The binder covers a helical face of its target, a type II toxin-antitoxin system RelE/ParE family toxin, along with a neighbouring strand and loop. It is a nanobody that uses all three binding loops (CDR1, CDR2 and CDR3) and part of its framework.

Target sequence: MSYKVEYTSKARKDLKKLPLDITQGIILSINSIKIDPYSYVKKIKGTKNHPLYTHRVGEHRVILDIEDDRLLIIST

Starting nanobody: EVQLVESGGGLVQAGGSLRLFCAASGFTVSNSFTAWLRQAPGKRREWVALITHSGGTDYAKSVKDRFTISRDNAKNTVSLQMNSLKPEDTAIYFCAKINIGPAGRILSWGQGTQVTVSS

In silico complex, binder last:
């Protein structure tokens, strides 16, 4: 199973605010887990029809949506 | 204690090849996510390649199809094969462990090895 990583406008803005080494680490972490993302995320209580997930990266939390073949990074 | 020691850097002509090595201690490369990053003079550090615990790989667009990351589980090392080198590849190359999970630093990396590509 192969997931395509996409970033929202908010996620891109969030990453621009961070020190570059942190941003590179977050990008690397997401690209590393995309082959089996459910092993590295926790479900957030959301709507019953569209749950969201978190992925912890050091002191940061990445909020993401997981669909059939897509990881959508919503915020960091 | 996690340690990463890079080696294999040097001077090479454009179009040439070079292989970097990363000796890891304090963790097992086969159970970890590791990456190469580089920092060119006057530029920000950027990721280059990664390898997952299951052996999956990914590359930055600027090096895709020229660079290959691999690991040797018996020696506990990660390697970066660099082919078709360009002057733009001149940088200090760092090996890093990606720390997946809560708390702590995101990356642990070594002191780097210099790669210089002359035209």
């Amino acid at each position: 199973m192969s997931y395509k990583v996409e970033y929202t406008s908010k996620a891109r803005k969030d990453l621009k605010k961070l020190p570059l080494d942190i941003t590179q680490g977050i990008i690397l972490s997401i690209n590393s887990i995309k082959i089996d993302p459910y092993s590295y995320v926790k479900k957030i209580k959301g709507t019953k029809n569209h749950p969201l997930y978190t992925h912890r990266v050091g002191e940061h939390r990445v909020i993401l949506d997981i669909e059939d073949d897509r990881l959508l990074i919503i915020s960091t | 204690e996690v340690q990463l020691v890079e080696s294999g850097g040097g001077l090479v002509q454009a179009g040439g090849s070079l292989r970097l090595f990363c000796a890891a201690s304090g963790f097992t490369v086969s159970n970890s996510f590791t990456a190469w990053l580089r920092q060119a003079p006057g530029k920000r550090r950027e990721w280059v390649a990664l390898i997952t615990h299951s052996g999956g790989t990914d590359y930055a667009k600027s090096v895709k199809d020229r660079f290959t990351i691999s690991r040797d589980n018996a020696k506990n090392t990660v390697s970066l094969q660099m082919n078709s080198l360009k002057p733009e590849d001149t940088a200090i190359y760092f090996c890093a462990k990606i720390n997946i999970g809560p708390a702590g630093r995101i990356l642990s990396w070594g002191q780097g090895t210099q790669v210089t590509v002359s035209s």

All structures and outcomes here come from computation, not experiment. Numbering is sequential along each chain and follows no antibody scheme. Target residues are always marked as such; all others are the nanobody's. Each round changes the baseline, meaning the best design so far.

## Round 1

Is the variant with Asp58 to Lys, Gly101 to Thr and Ala103 to Thr worse at binding than the starting baseline?

Prediction: Yes, far worse. Asp58 in CDR2 forms a salt bridge with target Lys34, which a lysine would probably repel. In CDR3, Gly101 and Ala103 make backbone hydrogen bonds to target Gly58. The variant cannot be placed reliably, so the cause remains uncertain.

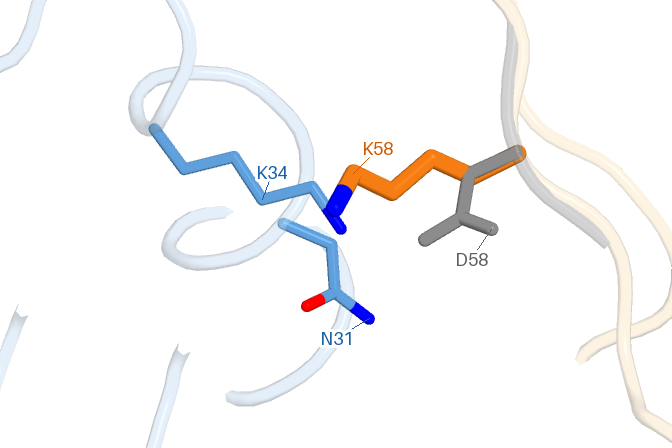
Asp58 to Lys, overlaid on the baseline pose near target Asn31 and Lys34, with the old side chain gray, the new orange and the target blue. Each close-up shows one of several predicted models, with close polar atoms joined by dashes; the description keeps to bonds found in a majority of the models.

## Round 2

Would Phe33 to Met, Leu50 to Tyr and Ile98 to Leu make the nanobody bind less well?

Prediction: Yes, less well. These residues, one from each CDR, together cover target Leu28, Ser29, Asn31, Ser32 and Tyr40. Reshaping them may spoil a close fit, but there is no dependable pose to confirm it.

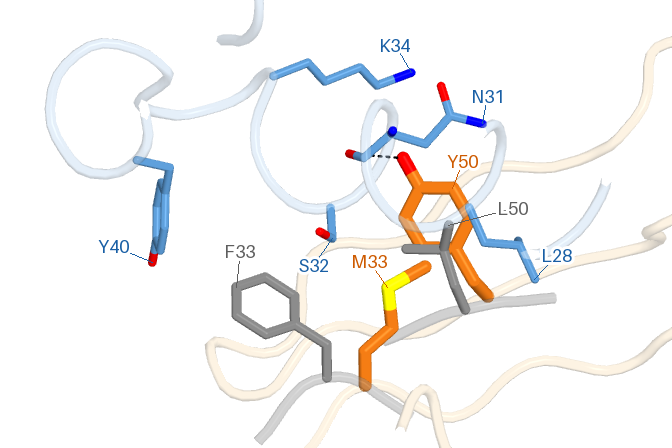
Leu50 to Tyr and Phe33 to Met, with target Leu28, Asn31, Ser32 and Tyr40.

## Round 3

How does affinity respond to Ile100 to Asn?

Prediction: It falls steeply. Ile100 in CDR3 rests against target Ser29 and Tyr40. The new contacts are uncertain, but a polar amide is probably a poor substitute for that nonpolar packing.

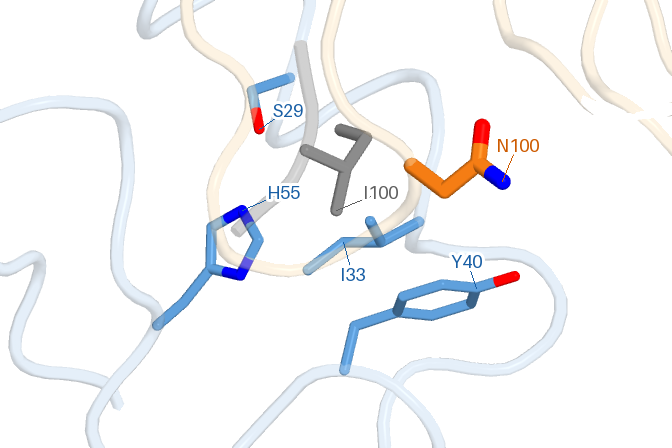
Ile100 to Asn, overlaid on the baseline pose near target Ser29 and Tyr40.

## Round 4

Does the variant with Phe33 to Tyr, His53 to Asn and Ile106 to Ser lose affinity?

Prediction: Yes, a great deal. In the baseline, Phe33 meets target Ser32 and Tyr40, and His53 in CDR2 hydrogen-bonds to that tyrosine. Ile106 in CDR3 covers target Ile22, Gly25 and Val57, a nonpolar patch that serine would probably fill poorly. No trustworthy pose emerges, and no single change can be blamed.

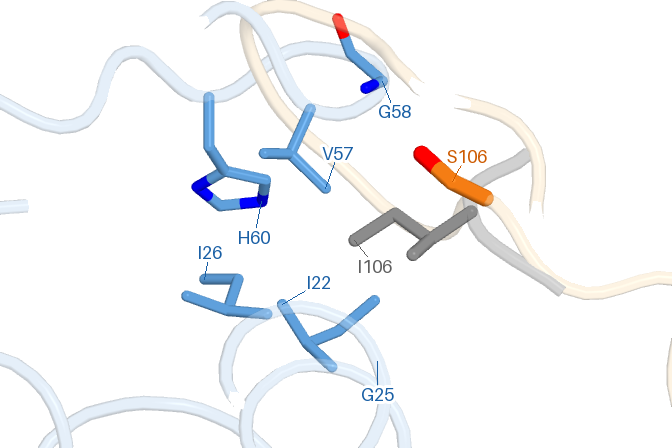
Ile106 to Ser, overlaid on the baseline pose near target Ile22, Gly25 and Val57.

## Round 5

Is binding worse with Gly56 to Asn and Ile98 to Val?

Prediction: No, it is better, and both changes enter the baseline. Asn56 in CDR2 reaches target Ile35, where glycine has no steady contact. Val98 keeps target Leu28 but gives up target Ser29, while Phe33 leaves target Tyr40 and Thr52 leaves target Ser32. The added contact may outweigh these losses, though neither change is tested alone.

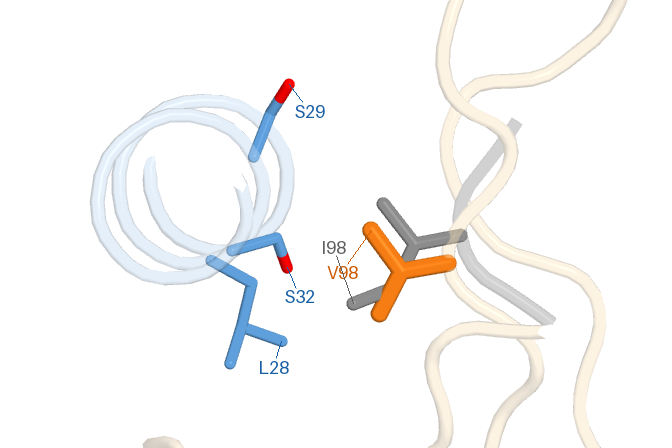
Ile98 to Val, with target Leu28, Ser29 and Ser32.

## Round 6

Would the Ala103 to Ser variant bind less well?

Prediction: No, about as well, and the baseline keeps alanine. Either residue only grazes target Gly58, so the added hydroxyl seems to have little to do.

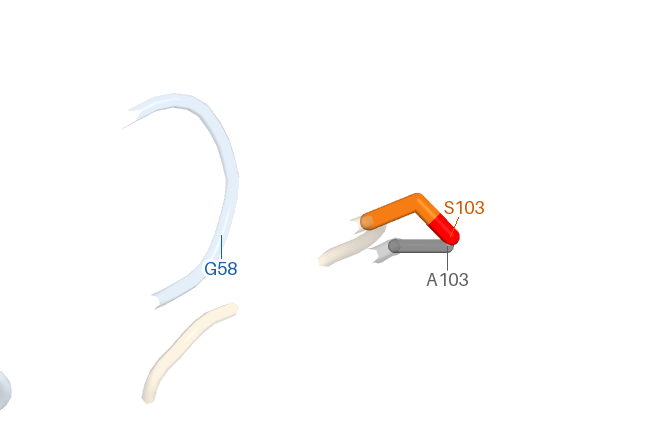
Ala103 to Ser, beside target Gly58.

## Round 7

What happens to affinity with Phe33 to Ile, Gly101 to Glu and Pro102 to Asp?

Prediction: It drops sharply. In the baseline, Phe33 touches target Ser32, Gly101 bonds to the backbone of target Gly58, and Pro102 leans on target Arg56. Glycine and proline strongly influence backbone shape, so replacing both may distort CDR3, although the variant's placement is unresolved.

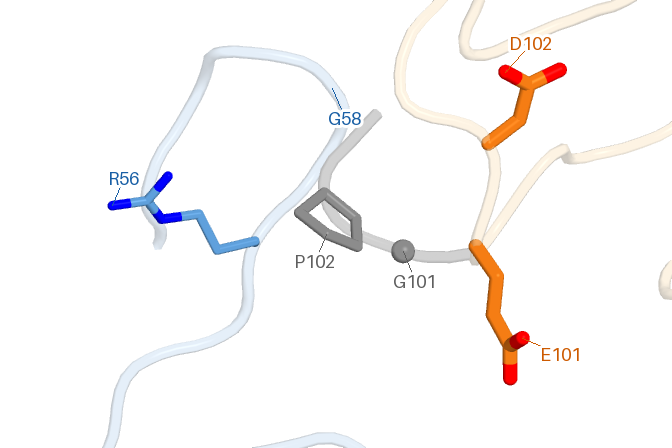
Pro102 to Asp and Gly101 to Glu, overlaid on the baseline pose near target Arg56 and Gly58.

## Round 8

Is affinity lost with Val98 to Tyr and Gly101 to Gln?

Prediction: Yes, heavily. Val98 sits against target Leu28, where a tyrosine ring may not fit, and glutamine could disturb the backbone bond from Gly101 to target Gly58. Without a reliable pose, both explanations are tentative.

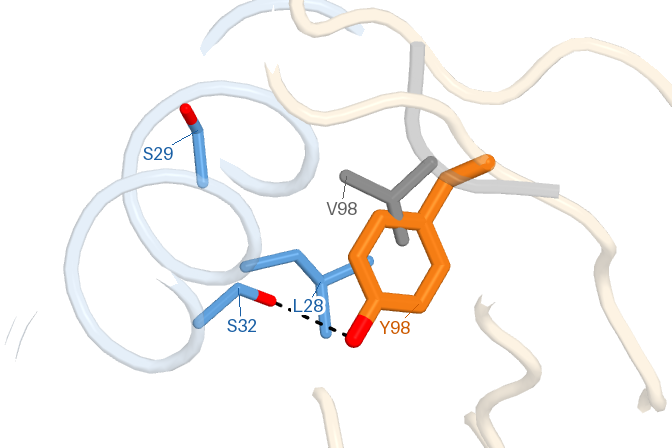
Val98 to Tyr, with target Leu28, Ser29 and Ser32.

## Round 9

Is the variant with His53 to Pro, Val98 to Ile and Pro102 to Ser a worse binder?

Prediction: No, it is better, and becomes the baseline. Ile98 regains target Ser29, and Ser102 trades proline's contact with target Arg56 for a backbone hydrogen bond to target Gly58. Asn99 also bonds to that glycine as Gly101 lets go, while Phe33 gains target Tyr40 and Ile100 gains target His55. Together these gains apparently offset the loss of the His53 hydrogen bond to target Tyr40.

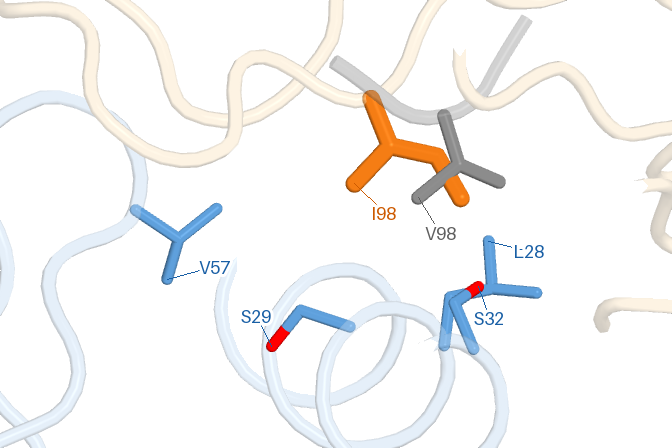
Val98 to Ile, with target Leu28, Ser29, Ser32 and Val57.

## Round 10

Would Ala103 to Ser weaken binding on this baseline?

Prediction: No, it binds about as well, and alanine stays. Both residues merely brush target Gly58 and Glu59, which suggests that neither side chain contributes much.

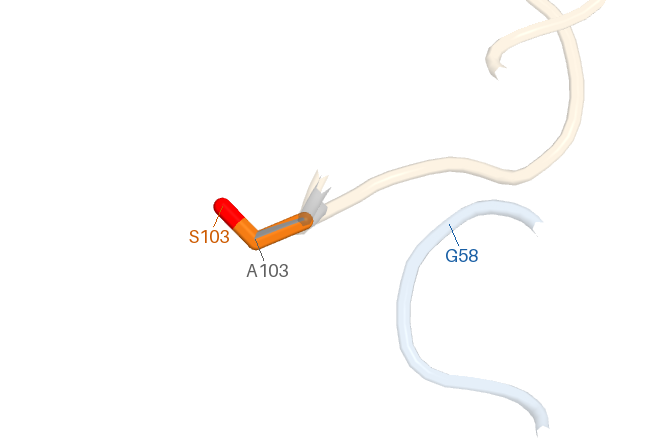
Ala103 to Ser, next to target Gly58.

## Round 11

How does Phe33 to Tyr affect affinity?

Prediction: It falls a long way. Phe33 in CDR1 lies against target Ser32, Ile33 and Tyr40. Tyrosine adds a hydrogen bond to target Tyr40 but loses target Ile33. Although Leu37 gains target Gln24, Leu50 loses target Ser32 and Ile100 loses target His55 and Val57. Accommodating the hydroxyl seems to cost more in packing than its bond repays.

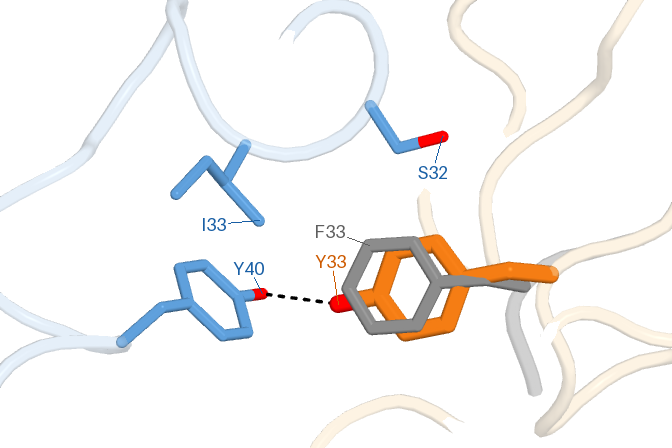
Phe33 to Tyr, with target Ser32, Ile33 and Tyr40.

## Round 12

Does the Pro53 to Asn variant lose affinity?

Prediction: No, it gains affinity, and Asn53 joins the baseline. Proline scarcely reaches target Tyr40, whereas asparagine hydrogen-bonds to it. Restoring a polar partner for that tyrosine probably explains the gain, even though Ile100 loses touch with target Val57.

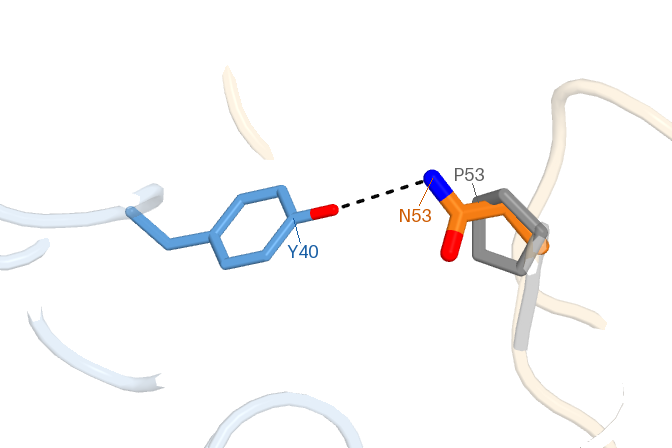
Pro53 to Asn, beside target Tyr40.

## Round 13

Is the Phe33 to Ile variant worse at binding?

Prediction: Yes, it is worse. Isoleucine still meets target Ser32 and Tyr40, and other residues gain contacts with target Ile35 and Tyr40. However, Ala35 and Leu50 come away from target Leu28, and Trp47 loses its backbone hydrogen bond to target Gln24. Swapping a flat ring for a branched side chain may shift how the nanobody sits.

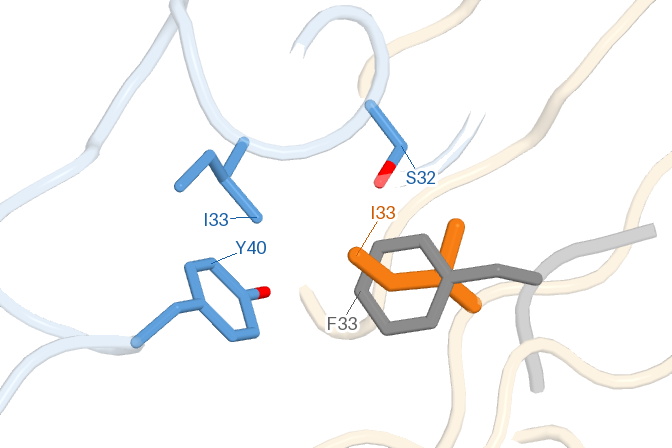
Phe33 to Ile, with target Ser32, Ile33 and Tyr40.

## Round 14

Would the Phe33 to Leu variant bind less well?

Prediction: Yes, much less well. Leucine keeps target Tyr40 but loses target Ser32. Amid other contacts gained and lost, Ile100 leaves target Ser29 and Trp109 leaves target Asp21. Being nonpolar is apparently not enough here without the ring's shape.

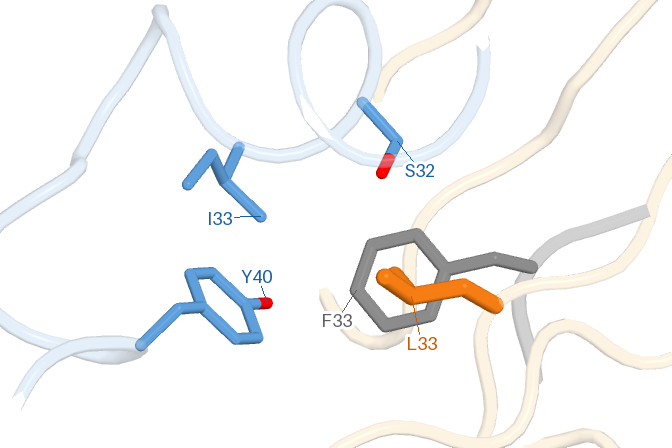
Phe33 to Leu, with target Ser32, Ile33 and Tyr40.

## Round 15

What does Leu50 to Val do to affinity?

Prediction: Affinity falls sharply. Leu50 in CDR2 spans target Leu28, Asn31 and Ser32, while valine only skims target Leu28 and Ser32. One carbon shorter, it probably leaves a gap against the helix.

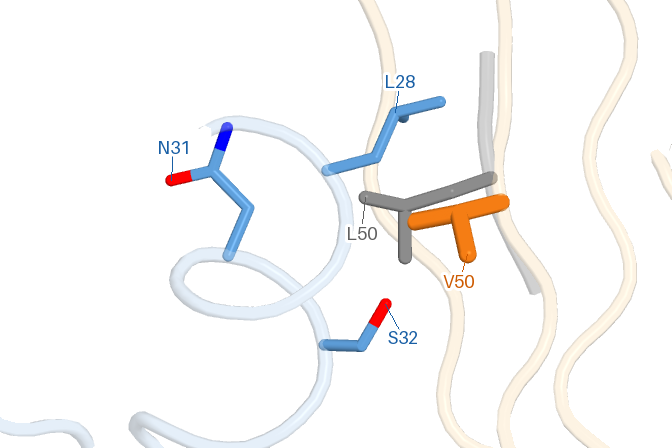
Leu50 to Val, with target Leu28, Asn31 and Ser32.

## Round 16

Does the variant with Ala103 to Arg and Ile106 to Asp lose affinity?

Prediction: Yes, the loss is large. Arg103 brings positive charge near target Arg56, where alanine is neutral. Asp106 hydrogen-bonds to target His60 and the backbone of target Glu59, but abandons isoleucine's contacts with target Ile22, Gly25 and Ile26. Repulsion and lost nonpolar packing could both contribute.

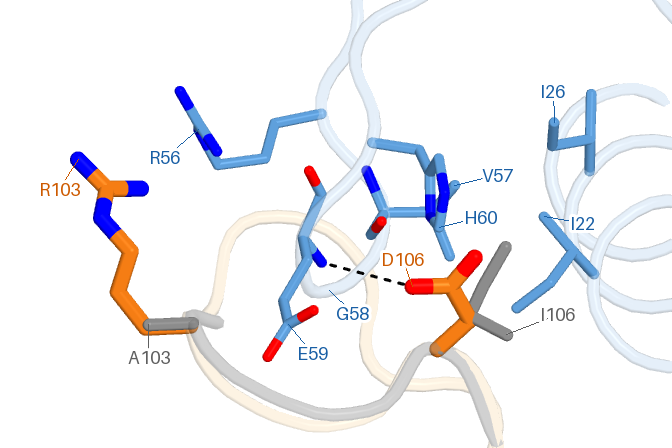
Ile106 to Asp and Ala103 to Arg, with target Ile22, Ile26, Arg56, Glu59 and His60.

## Round 17

Is binding worse with Ala35 to Tyr and Ile100 to Trp?

Prediction: Yes, far worse. Ala35 in CDR1 faces target Leu28, and Ile100 fits against target Ser29 and His55. Large rings may crowd either site, though the variant yields no convincing pose to inspect.

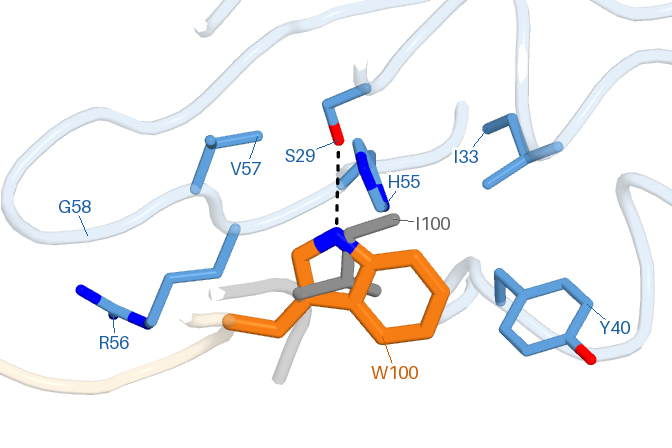
Ile100 to Trp, with target Ser29, Ile33, Tyr40 and His55.

## Round 18

Would the variant with Asp58 to Ser and Ile106 to Tyr bind less well?

Prediction: Yes, far less well. Serine cannot keep the salt bridge to target Lys34, and tyrosine may be too bulky for Ile106's place among target Ile22, Gly25, Ile26, Val57 and His60. The new arrangement is uncertain, and the two effects cannot be separated.

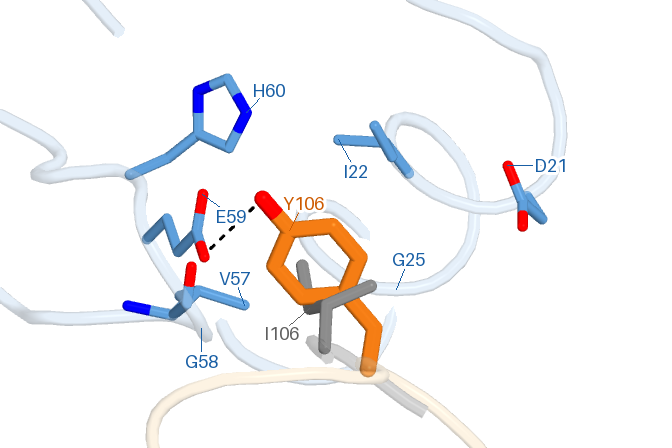
Ile106 to Tyr, with target Ile22, Gly25, Val57 and His60.

## Round 19

How does affinity respond to Ala103 to Lys?

Prediction: It holds steady, and the baseline is unchanged. Like alanine, lysine only glances off target Gly58 and Glu59, and it adds faint contact with target Arg56. This tolerance of a positive charge hints that Asp106 is the larger problem in round 16.

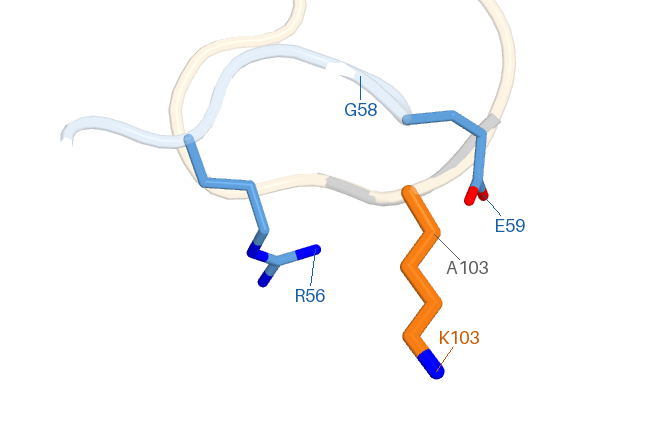
Ala103 to Lys, with target Arg56, Gly58 and Glu59.

## The best design

The round 12 design ranks highest, with predicted binding far better than the start's. It differs from the start by His53 to Asn, Gly56 to Asn and Pro102 to Ser.

Final nanobody: EVQLVESGGGLVQAGGSLRLFCAASGFTVSNSFTAWLRQAPGKRREWVALITNSGNTDYAKSVKDRFTISRDNAKNTVSLQMNSLKPEDTAIYFCAKINIGSAGRILSWGQGTQVTVSS

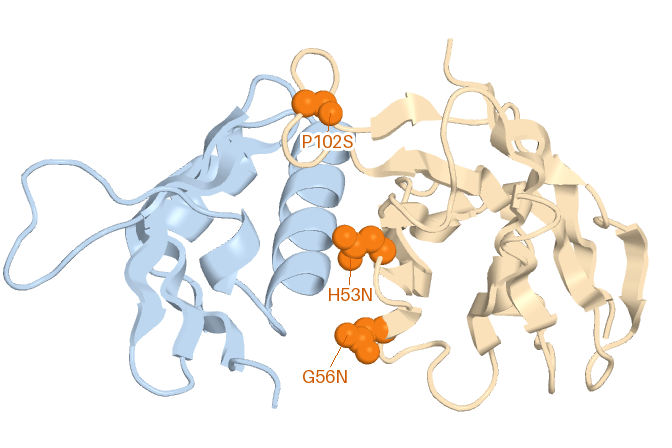
The final complex, with the target pale blue, the nanobody pale orange and side chains that differ from the start as orange spheres.

## What this target wants

The predictions favor closely fitted nonpolar side chains along the helical face. Single changes give the clearest evidence: phenylalanine at 33 against target Ser32 and Tyr40, leucine at 50 across target Leu28, Asn31 and Ser32, and isoleucine at 100 against target Ser29. Ala35, Leu37, Trp47, Ile98 and Leu107 also surround target Leu28. Ile106 appears to suit the patch between helix and strand, although it is only changed in combination.

Around this core, the predictions favor a hydrogen-bonding residue at 53 for target Tyr40. The best design also keeps Asp58 opposite target Lys34, and pairs its CDR3 backbone with target Arg56, Gly58 and Glu59. Asn56 and Ser102 arrive with other changes, so their separate value is unknown. Position 103 accepts alanine, serine or lysine about equally.

The predictions argue against tyrosine or branched side chains at 33, shortening Leu50 and making position 100 polar. Less directly, they discourage bulky rings at 35, 98, 100 or 106, polar residues at 106, and replacing Asp58 or Gly101. They favor a new hydrogen bond only where the surrounding packing largely survives.